The target, an acylphosphatase from Oenococcus: MNFIKKFKNKHVFNQESKDELPKFKNNDLVRYRIVFSGIVQHVGFRFEAEQMAVKLQLTGWVKNLANGTVEMEIQGSDKKIDSLLQYMNSLKWIEIDRMSKDPLLVLHGEKNFDVRQ

The starting minibinder, 73 residues long: MSLKDFIKFLKRDFDPPDQYFVILRYAELNGGKLPEELLELLKKSFEAYKKNEKVKKPFPEAEKAFLKVLKSQ

Predicted starting complex, target first:
Amino acid sequence: MNFIKKFKNKHVFNQESKDELPKFKNNDLVRYRIVFSGIVQHVGFRFEAEQMAVKLQLTGWVKNLANGTVEMEIQGSDKKIDSLLQYMNSLKWIEIDRMSKDPLLVLHGEKNFDVRQ
Amino acid sequence: MSLKDFIKFLKRDFDPPDQYFVILRYAELNGGKLPEELLELLKKSFEAYKKNEKVKKPFPEAEKAFLKVLKSQ
């Protein structure tokens, strides 16, 4: 497989339409809806996610769905979100078999990460 | 976070299987040792977990880990 594409994002011109100026940093905040499948309910998932989200200053919420999956909305820097996901994958009793991750609009002013029932 | 606050937090929002696995991981990170209050919560959460007909019974590896923690006290 060709990994050269990862640094081609530094190309001088970008083919995407430019609607903003990159002169100042955009707010580093991104938001995702993530659904986790596997051995993810009743194994401490929501507790561990909340603890790590607070530590990383991420906001959002996490809840169990009736179909046996866990749903999360999570907001913050992309690097910190990736760190949380990596942490969740490292936990012994949790097995994430599949993860769907869909971008959402940022919720400005969100301050907490909540466990929902 | 104090131990008292930790236990209150676990009991407020999490069912017995969640409590059980969280405490097991805490024990593993602390050399198998638990404060008495967490050991008692581990025992209670395990019994409630075993009786919960809506979730899977503890699988062998989890039960083995529980017994190992008991022996480490």

The site comprised a target loop carrying His42, Val43 and Gly44, the adjoining helix with Arg46 and Phe47, and a second loop bearing Trp93. The binder's first helix lay against target Phe47, its second ran across the site, and its fifth met target Trp93. All structures and changes in binding described here were computed from modelled interfaces rather than measured.

## Step 1: Asp18Asn

Binder Asp18, which hydrogen-bonded to the backbone of target Val43 and Gly44 and formed a salt bridge with Arg46, became asparagine. The variant was far inferior by the score and was dropped. It could not be placed confidently on the target. Asparagine is similar in size but neutral, so the charge probably mattered.

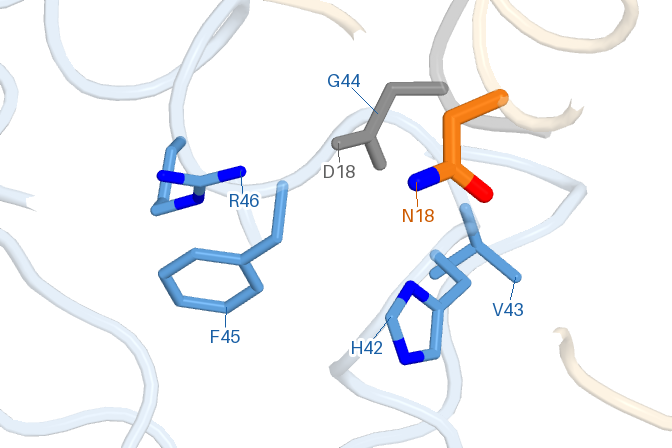
Asp18Asn overlaid on the earlier pose, with the old side chain gray, the new one orange and target His42 through Arg46 blue. Here and below, any dashes link polar atoms that lie close in one sampled model; only those that persist from model to model count as bonds in the text.

## Step 2: Val22Ile

In the binder's second helix, Val22 rested on target Phe47 and was changed to isoleucine. This was expected to enhance affinity, giving a new best design so far. Ile22 touched both Phe47 and Gly44 of the target, its extra carbon probably filling a small gap.

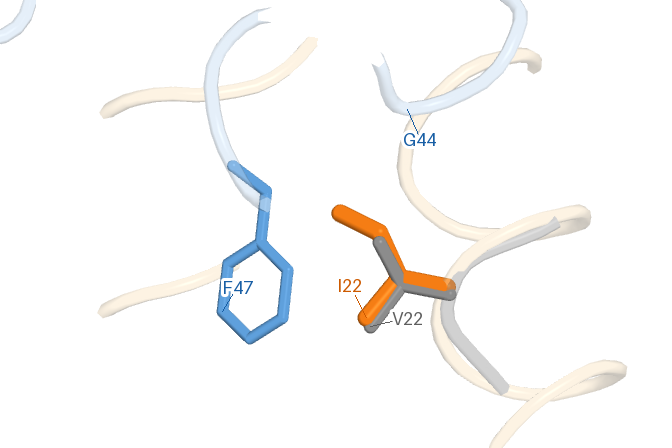
Val22Ile beside target Gly44 and Phe47, with the old binder overlaid on the new pose.

## Step 3: Phe14Gln

Glutamine replaced Phe14, a binder loop residue lying against target Arg46, Phe47 and Val115. A large reduction in affinity was predicted, so phenylalanine stayed. Gln14 only grazed target Gln117, and binder Leu10 and Asp13 lost contacts too, suggesting that the ring braced this whole corner.

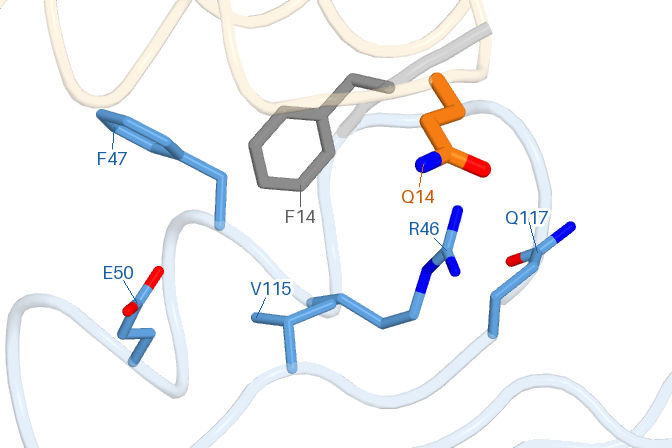
Phe14Gln with target Arg46, Phe47, Val115 and Gln117.

## Step 4: Leu29Ser

Leu29, on the binder's second helix, touched target Phe7 and became serine. The score hardly moved, and leucine was retained. Ser29 just brushed target Lys10, while binder Arg25 rearranged its contacts. The leucine's packing was apparently dispensable or compensated.

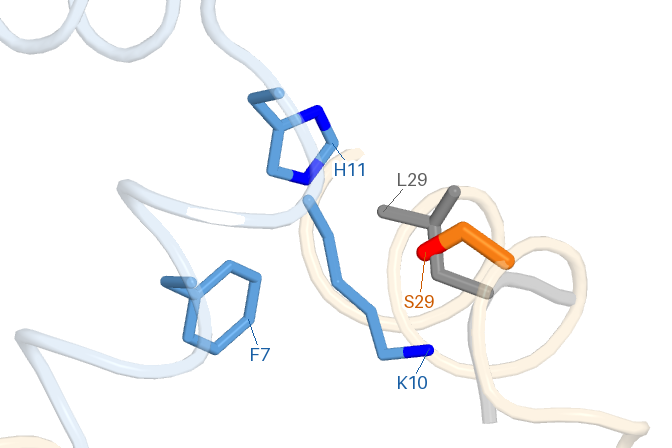
Leu29Ser near target Phe7, Lys10 and His11.

## Step 5: Phe9Leu

Leucine took the place of Phe9, which reached from the binder's first helix to target Phe47. Predicted affinity was about the same, and the substitution was not kept. Leu9 had no consistent target contact, implying that the ring had contributed little.

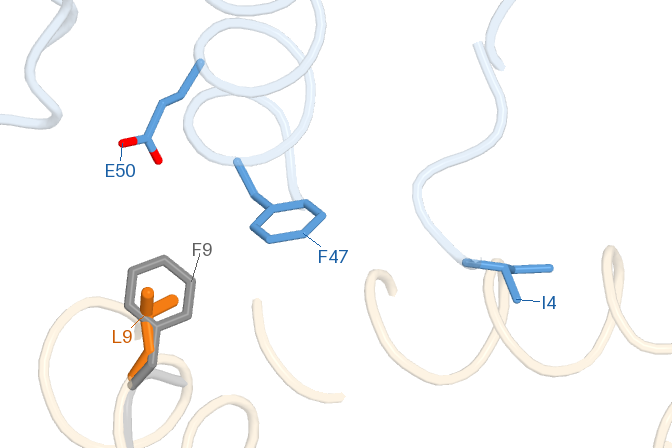
Phe9Leu with target Ile4, Phe47 and Glu50.

## Step 6: Pro17Trp and Arg25Glu

Binder Pro17, against target His42, became tryptophan. Binder Arg25, which paired with target Glu48 and touched Phe7 and Leu91, became glutamate. By the score, the pair was far inferior and was discarded. No reliable pose emerged. Crowding at His42 and repulsion from Glu48 were both plausible, but could not be separated.

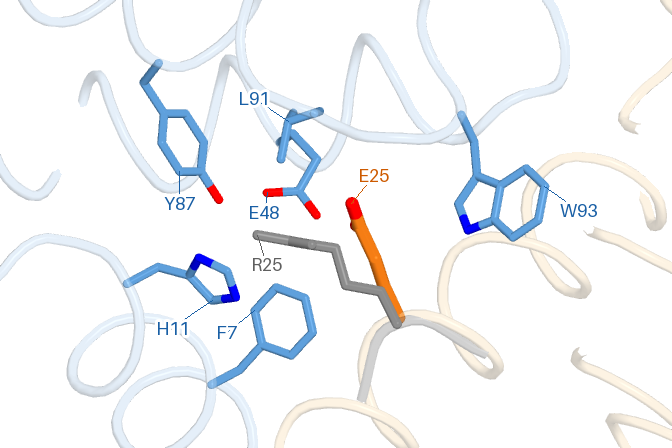
Arg25Glu overlaid on the earlier pose near target Phe7, Glu48, Leu91 and Trp93.

## Step 7: Phe21Tyr

Phe21, on the binder's second helix, sat against target Val43 and Trp93. Changing it to tyrosine was expected to reduce affinity sharply, and it was left as it was. Tyr21 hydrogen-bonded to target Glu48 and packed more widely, but the pose shifted, and binder Phe6, Phe9 and Leu10 all left target Phe47. Accommodating the hydroxyl seemed to cost the first helix its seat.

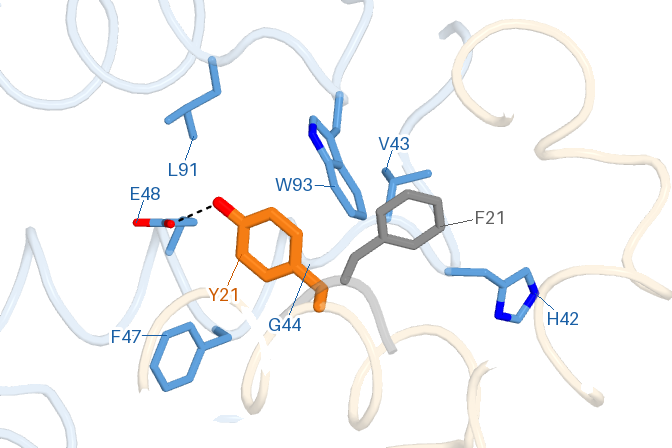
Phe21Tyr among target Val43, Gly44, Phe47, Glu48 and Trp93.

## Step 8: Leu3Val

Near the binder's amino terminus, Leu3 contacted target Phe3 and was shortened to valine. The variant scored about level and was set aside. Val3 scarcely reached that ring, but binder Leu38 now touched it, perhaps making up the difference.

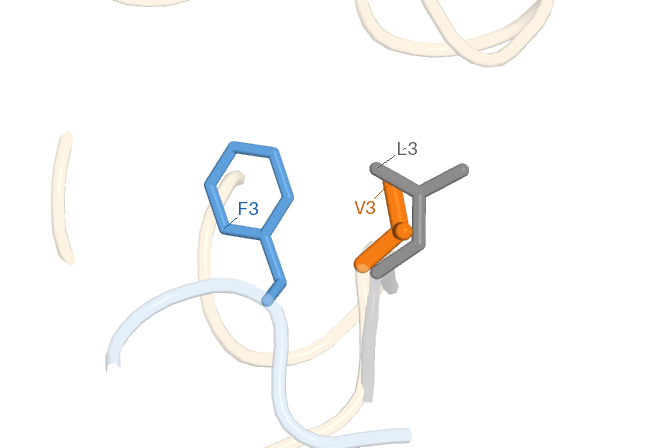
Leu3Val next to target Phe3.

## Step 9: Asp18Thr

Threonine replaced binder Asp18, which now hydrogen-bonded to the target backbone from His42 to Gly44 and paired with Arg46. The result was far inferior by the score, so aspartate remained. Thr18 kept only packing against target His42. A short, neutral side chain apparently could not stand in for a carboxylate serving both loop and arginine.

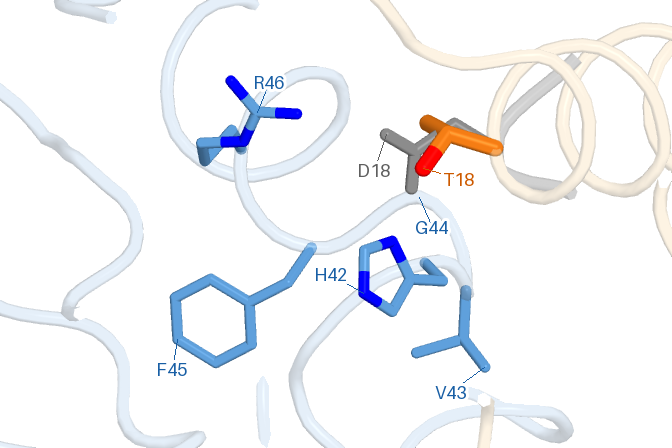
Asp18Thr with target His42 through Arg46.

## Step 10: Phe14Trp

Binder Phe14, still against target Arg46, Phe47 and Val115, became tryptophan. This was expected to reduce affinity greatly and was rejected. Trp14 touched the same residues, but binder Leu10 lost target Phe47, binder Asp13 lost its backbone bond to target Gln117, and binder Ile22 lost target Gly44. The larger ring may have propped its neighbours away.

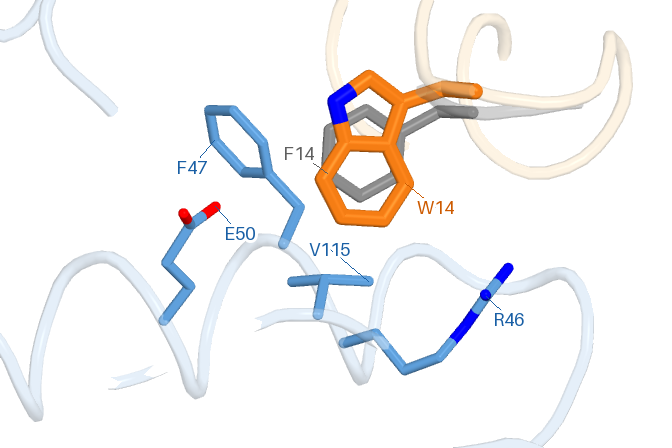
Phe14Trp with target Arg46, Phe47, Glu50 and Val115.

## Step 11: Phe9Lys and Tyr20Phe

Binder Phe9, on target Phe47, became lysine, while binder Tyr20, a second-helix residue without a consistent target partner, became phenylalanine. The combination was superior by the score, and both were carried forward. Lys9 formed a salt bridge with target Glu50, whereas Phe20 still had no regular partner. The charge pair was a plausible cause, but neither substitution was tested alone.

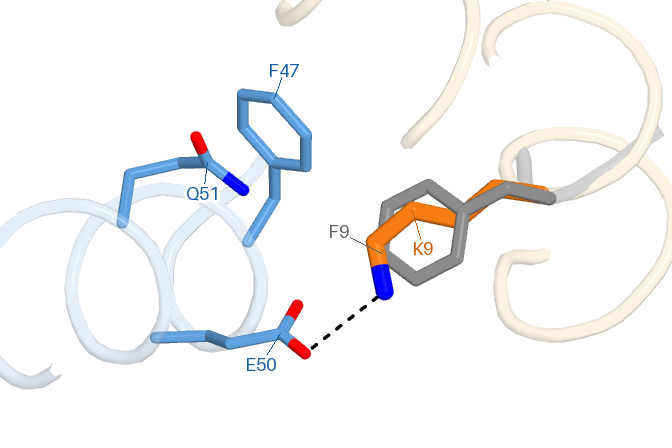
Phe9Lys near target Phe47, Glu50 and Gln51, with the old binder overlaid on the new pose.

## Step 12: Pro17Thr

Pro17, early in the binder's second helix and against target His42, was changed to threonine. Expected to enhance affinity, the substitution joined the best design so far. Thr17 kept that contact, and binder Asp13 gained a backbone hydrogen bond to target Arg46. Binder Asp15 and Val55 added packing on target His42 and Val43, respectively. Removing the proline ring may have let the nearby backbone settle closer.

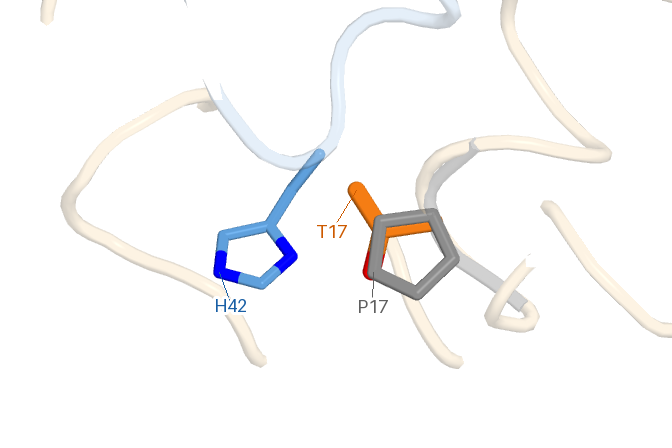
Pro17Thr beside target His42.

## Step 13: Glu61Met

Methionine replaced Glu61, which leaned on target Trp93 from the binder's fifth helix. Predicted affinity was essentially unchanged, and glutamate stayed. Met61 made the same contact, suggesting that it did not depend on charge.

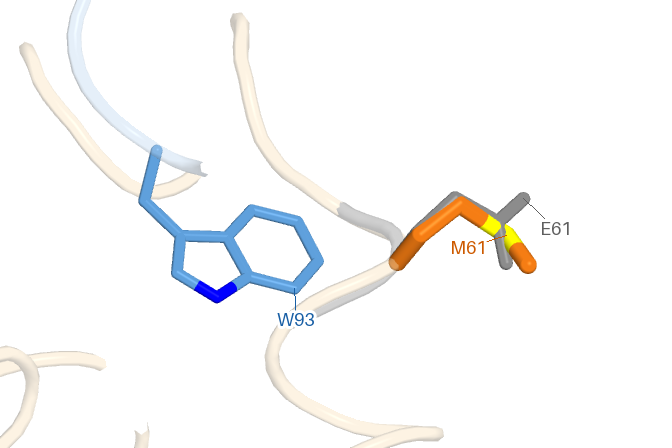
Glu61Met beside target Trp93, with the old binder overlaid on the new pose.

## Step 14: Asp15Thr and Phe59Ile

Two binder loop residues changed. Asp15, packed against and hydrogen-bonded to target His42, became threonine; Phe59, touching target Ile39, Trp93 and Ile94, became isoleucine. The variant was inferior by the score and went no further. Thr15 kept the hydrogen bond, but Ile59 reached only Trp93, and binder Asp13, Val55 and Pro58 each lost a contact. Thinner hydrophobic packing may have been responsible, though either substitution could have contributed.

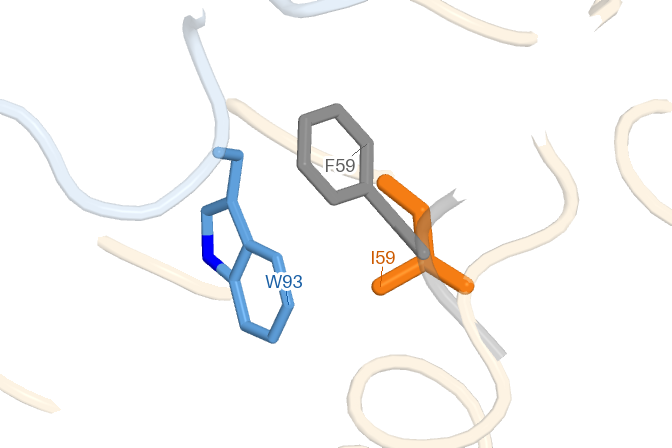
Phe59Ile near target Trp93, with the old binder overlaid on the new pose.

## Step 15: Phe21Met

Binder Phe21, against target Val43 and Trp93, was exchanged for methionine. The two were comparable by the score, and phenylalanine was retained. Met21 touched both partners, so a flexible nonpolar chain could apparently do the ring's job.

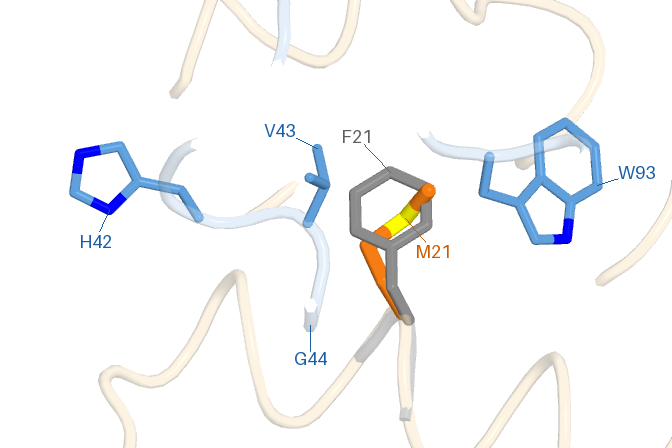
Phe21Met with target His42, Val43, Gly44 and Trp93.

## Step 16: Phe21Tyr

Tyrosine again replaced binder Phe21 against target Val43 and Trp93, now in a binder carrying Lys9, Thr17 and Phe20. It was expected to reduce affinity, though less severely than before, and was not adopted. Tyr21 kept both contacts without bonding to target Glu48, and binder Val55 lost target Val43. In both backgrounds, a hydroxyl seemed poorly suited to this nonpolar spot.

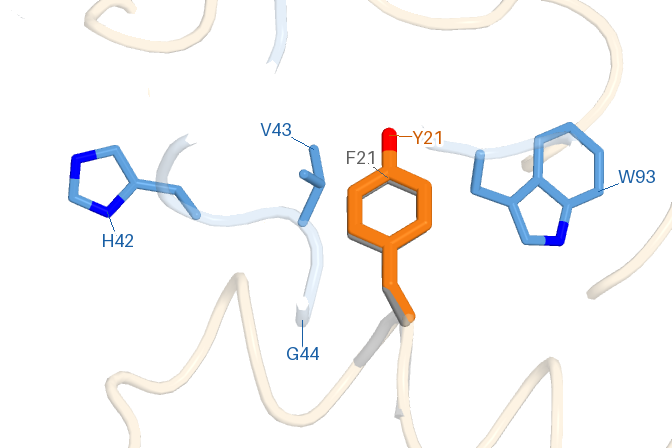
Phe21Tyr with target His42, Val43, Gly44 and Trp93.

## Step 17: Asp15Asn

Binder Asp15, which touched and hydrogen-bonded to target His42, became asparagine. Little change in affinity was predicted, leaving the best design so far in place. Asn15 preserved the hydrogen bond, although binder Asp13 lost its backbone bond to target Arg46. Charge seemed much less important here than at binder position 18.

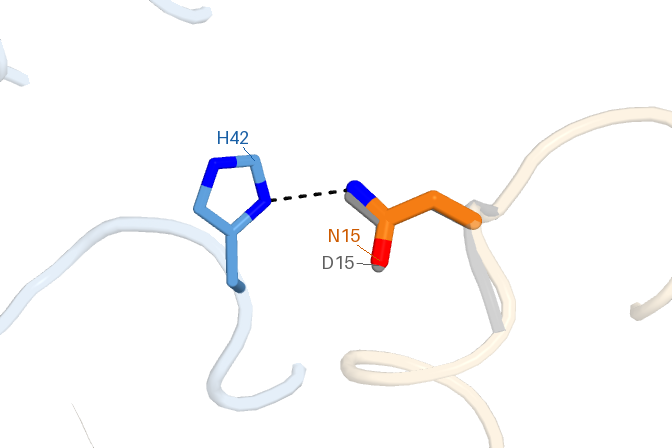
Asp15Asn beside target His42, with the old binder overlaid on the new pose.

## Step 18: Ile22Tyr

Binder Ile22, nestled against target Gly44 and Phe47, became tyrosine. By the score this was inferior, and isoleucine stayed. Tyr22 touched target Phe47, Glu48 and Gln51 but no longer Gly44. The ring was probably too large for the space that isoleucine filled.

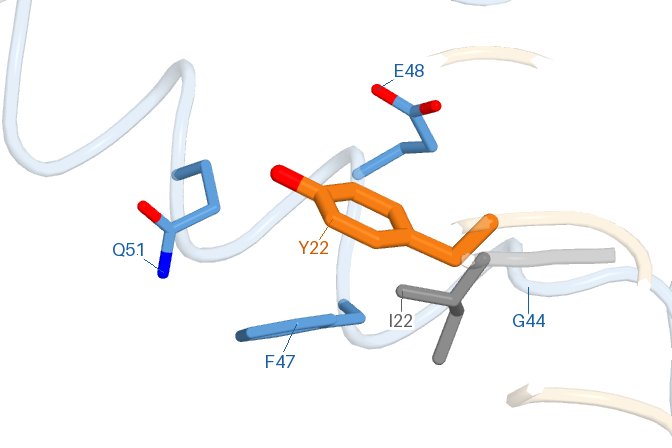
Ile22Tyr with target Gly44, Phe47, Glu48 and Gln51.

## The best design overall

The design from step 12 ranked highest. Carrying Phe9Lys, Pro17Thr, Tyr20Phe and Val22Ile, it was far superior to the start by the score, and its interface was predicted with confidence.

Its sequence: MSLKDFIKKLKRDFDPTDQFFIILRYAELNGGKLPEELLELLKKSFEAYKKNEKVKKPFPEAEKAFLKVLKSQ

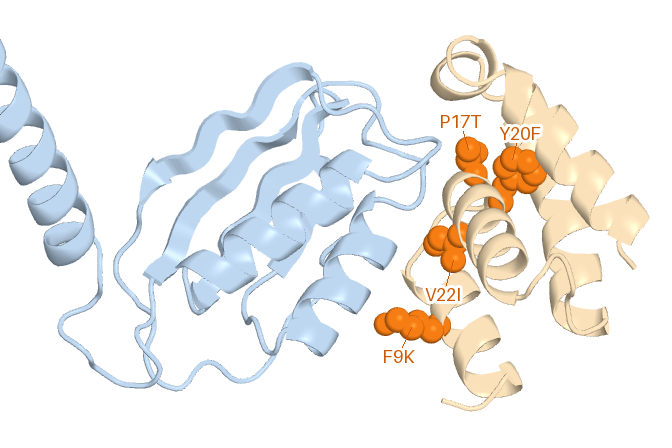
The final complex, with the target pale blue, the binder pale orange and side chains that differ from the start as orange spheres.

## What this target wants

The predictions favored aspartate at binder position 18, engaging the target's His42 to Gly44 backbone and Arg46. Around it they favored closely fitted nonpolar binder side chains: phenylalanine at 14 and isoleucine at 22 against target Phe47, and phenylalanine or methionine at 21 against target Val43 and Trp93. Threonine was preferred to proline at 17. Lysine at 9, facing target Glu50, was supported only by a paired substitution, as were binder Phe20, Arg25 and Phe59.

Binder positions 3, 15, 29 and 61 tolerated the single substitutions tried. The predictions argued against a neutral residue at 18, glutamine or tryptophan at 14, and tyrosine at 21 or 22, even where the new side chain reached more of the target.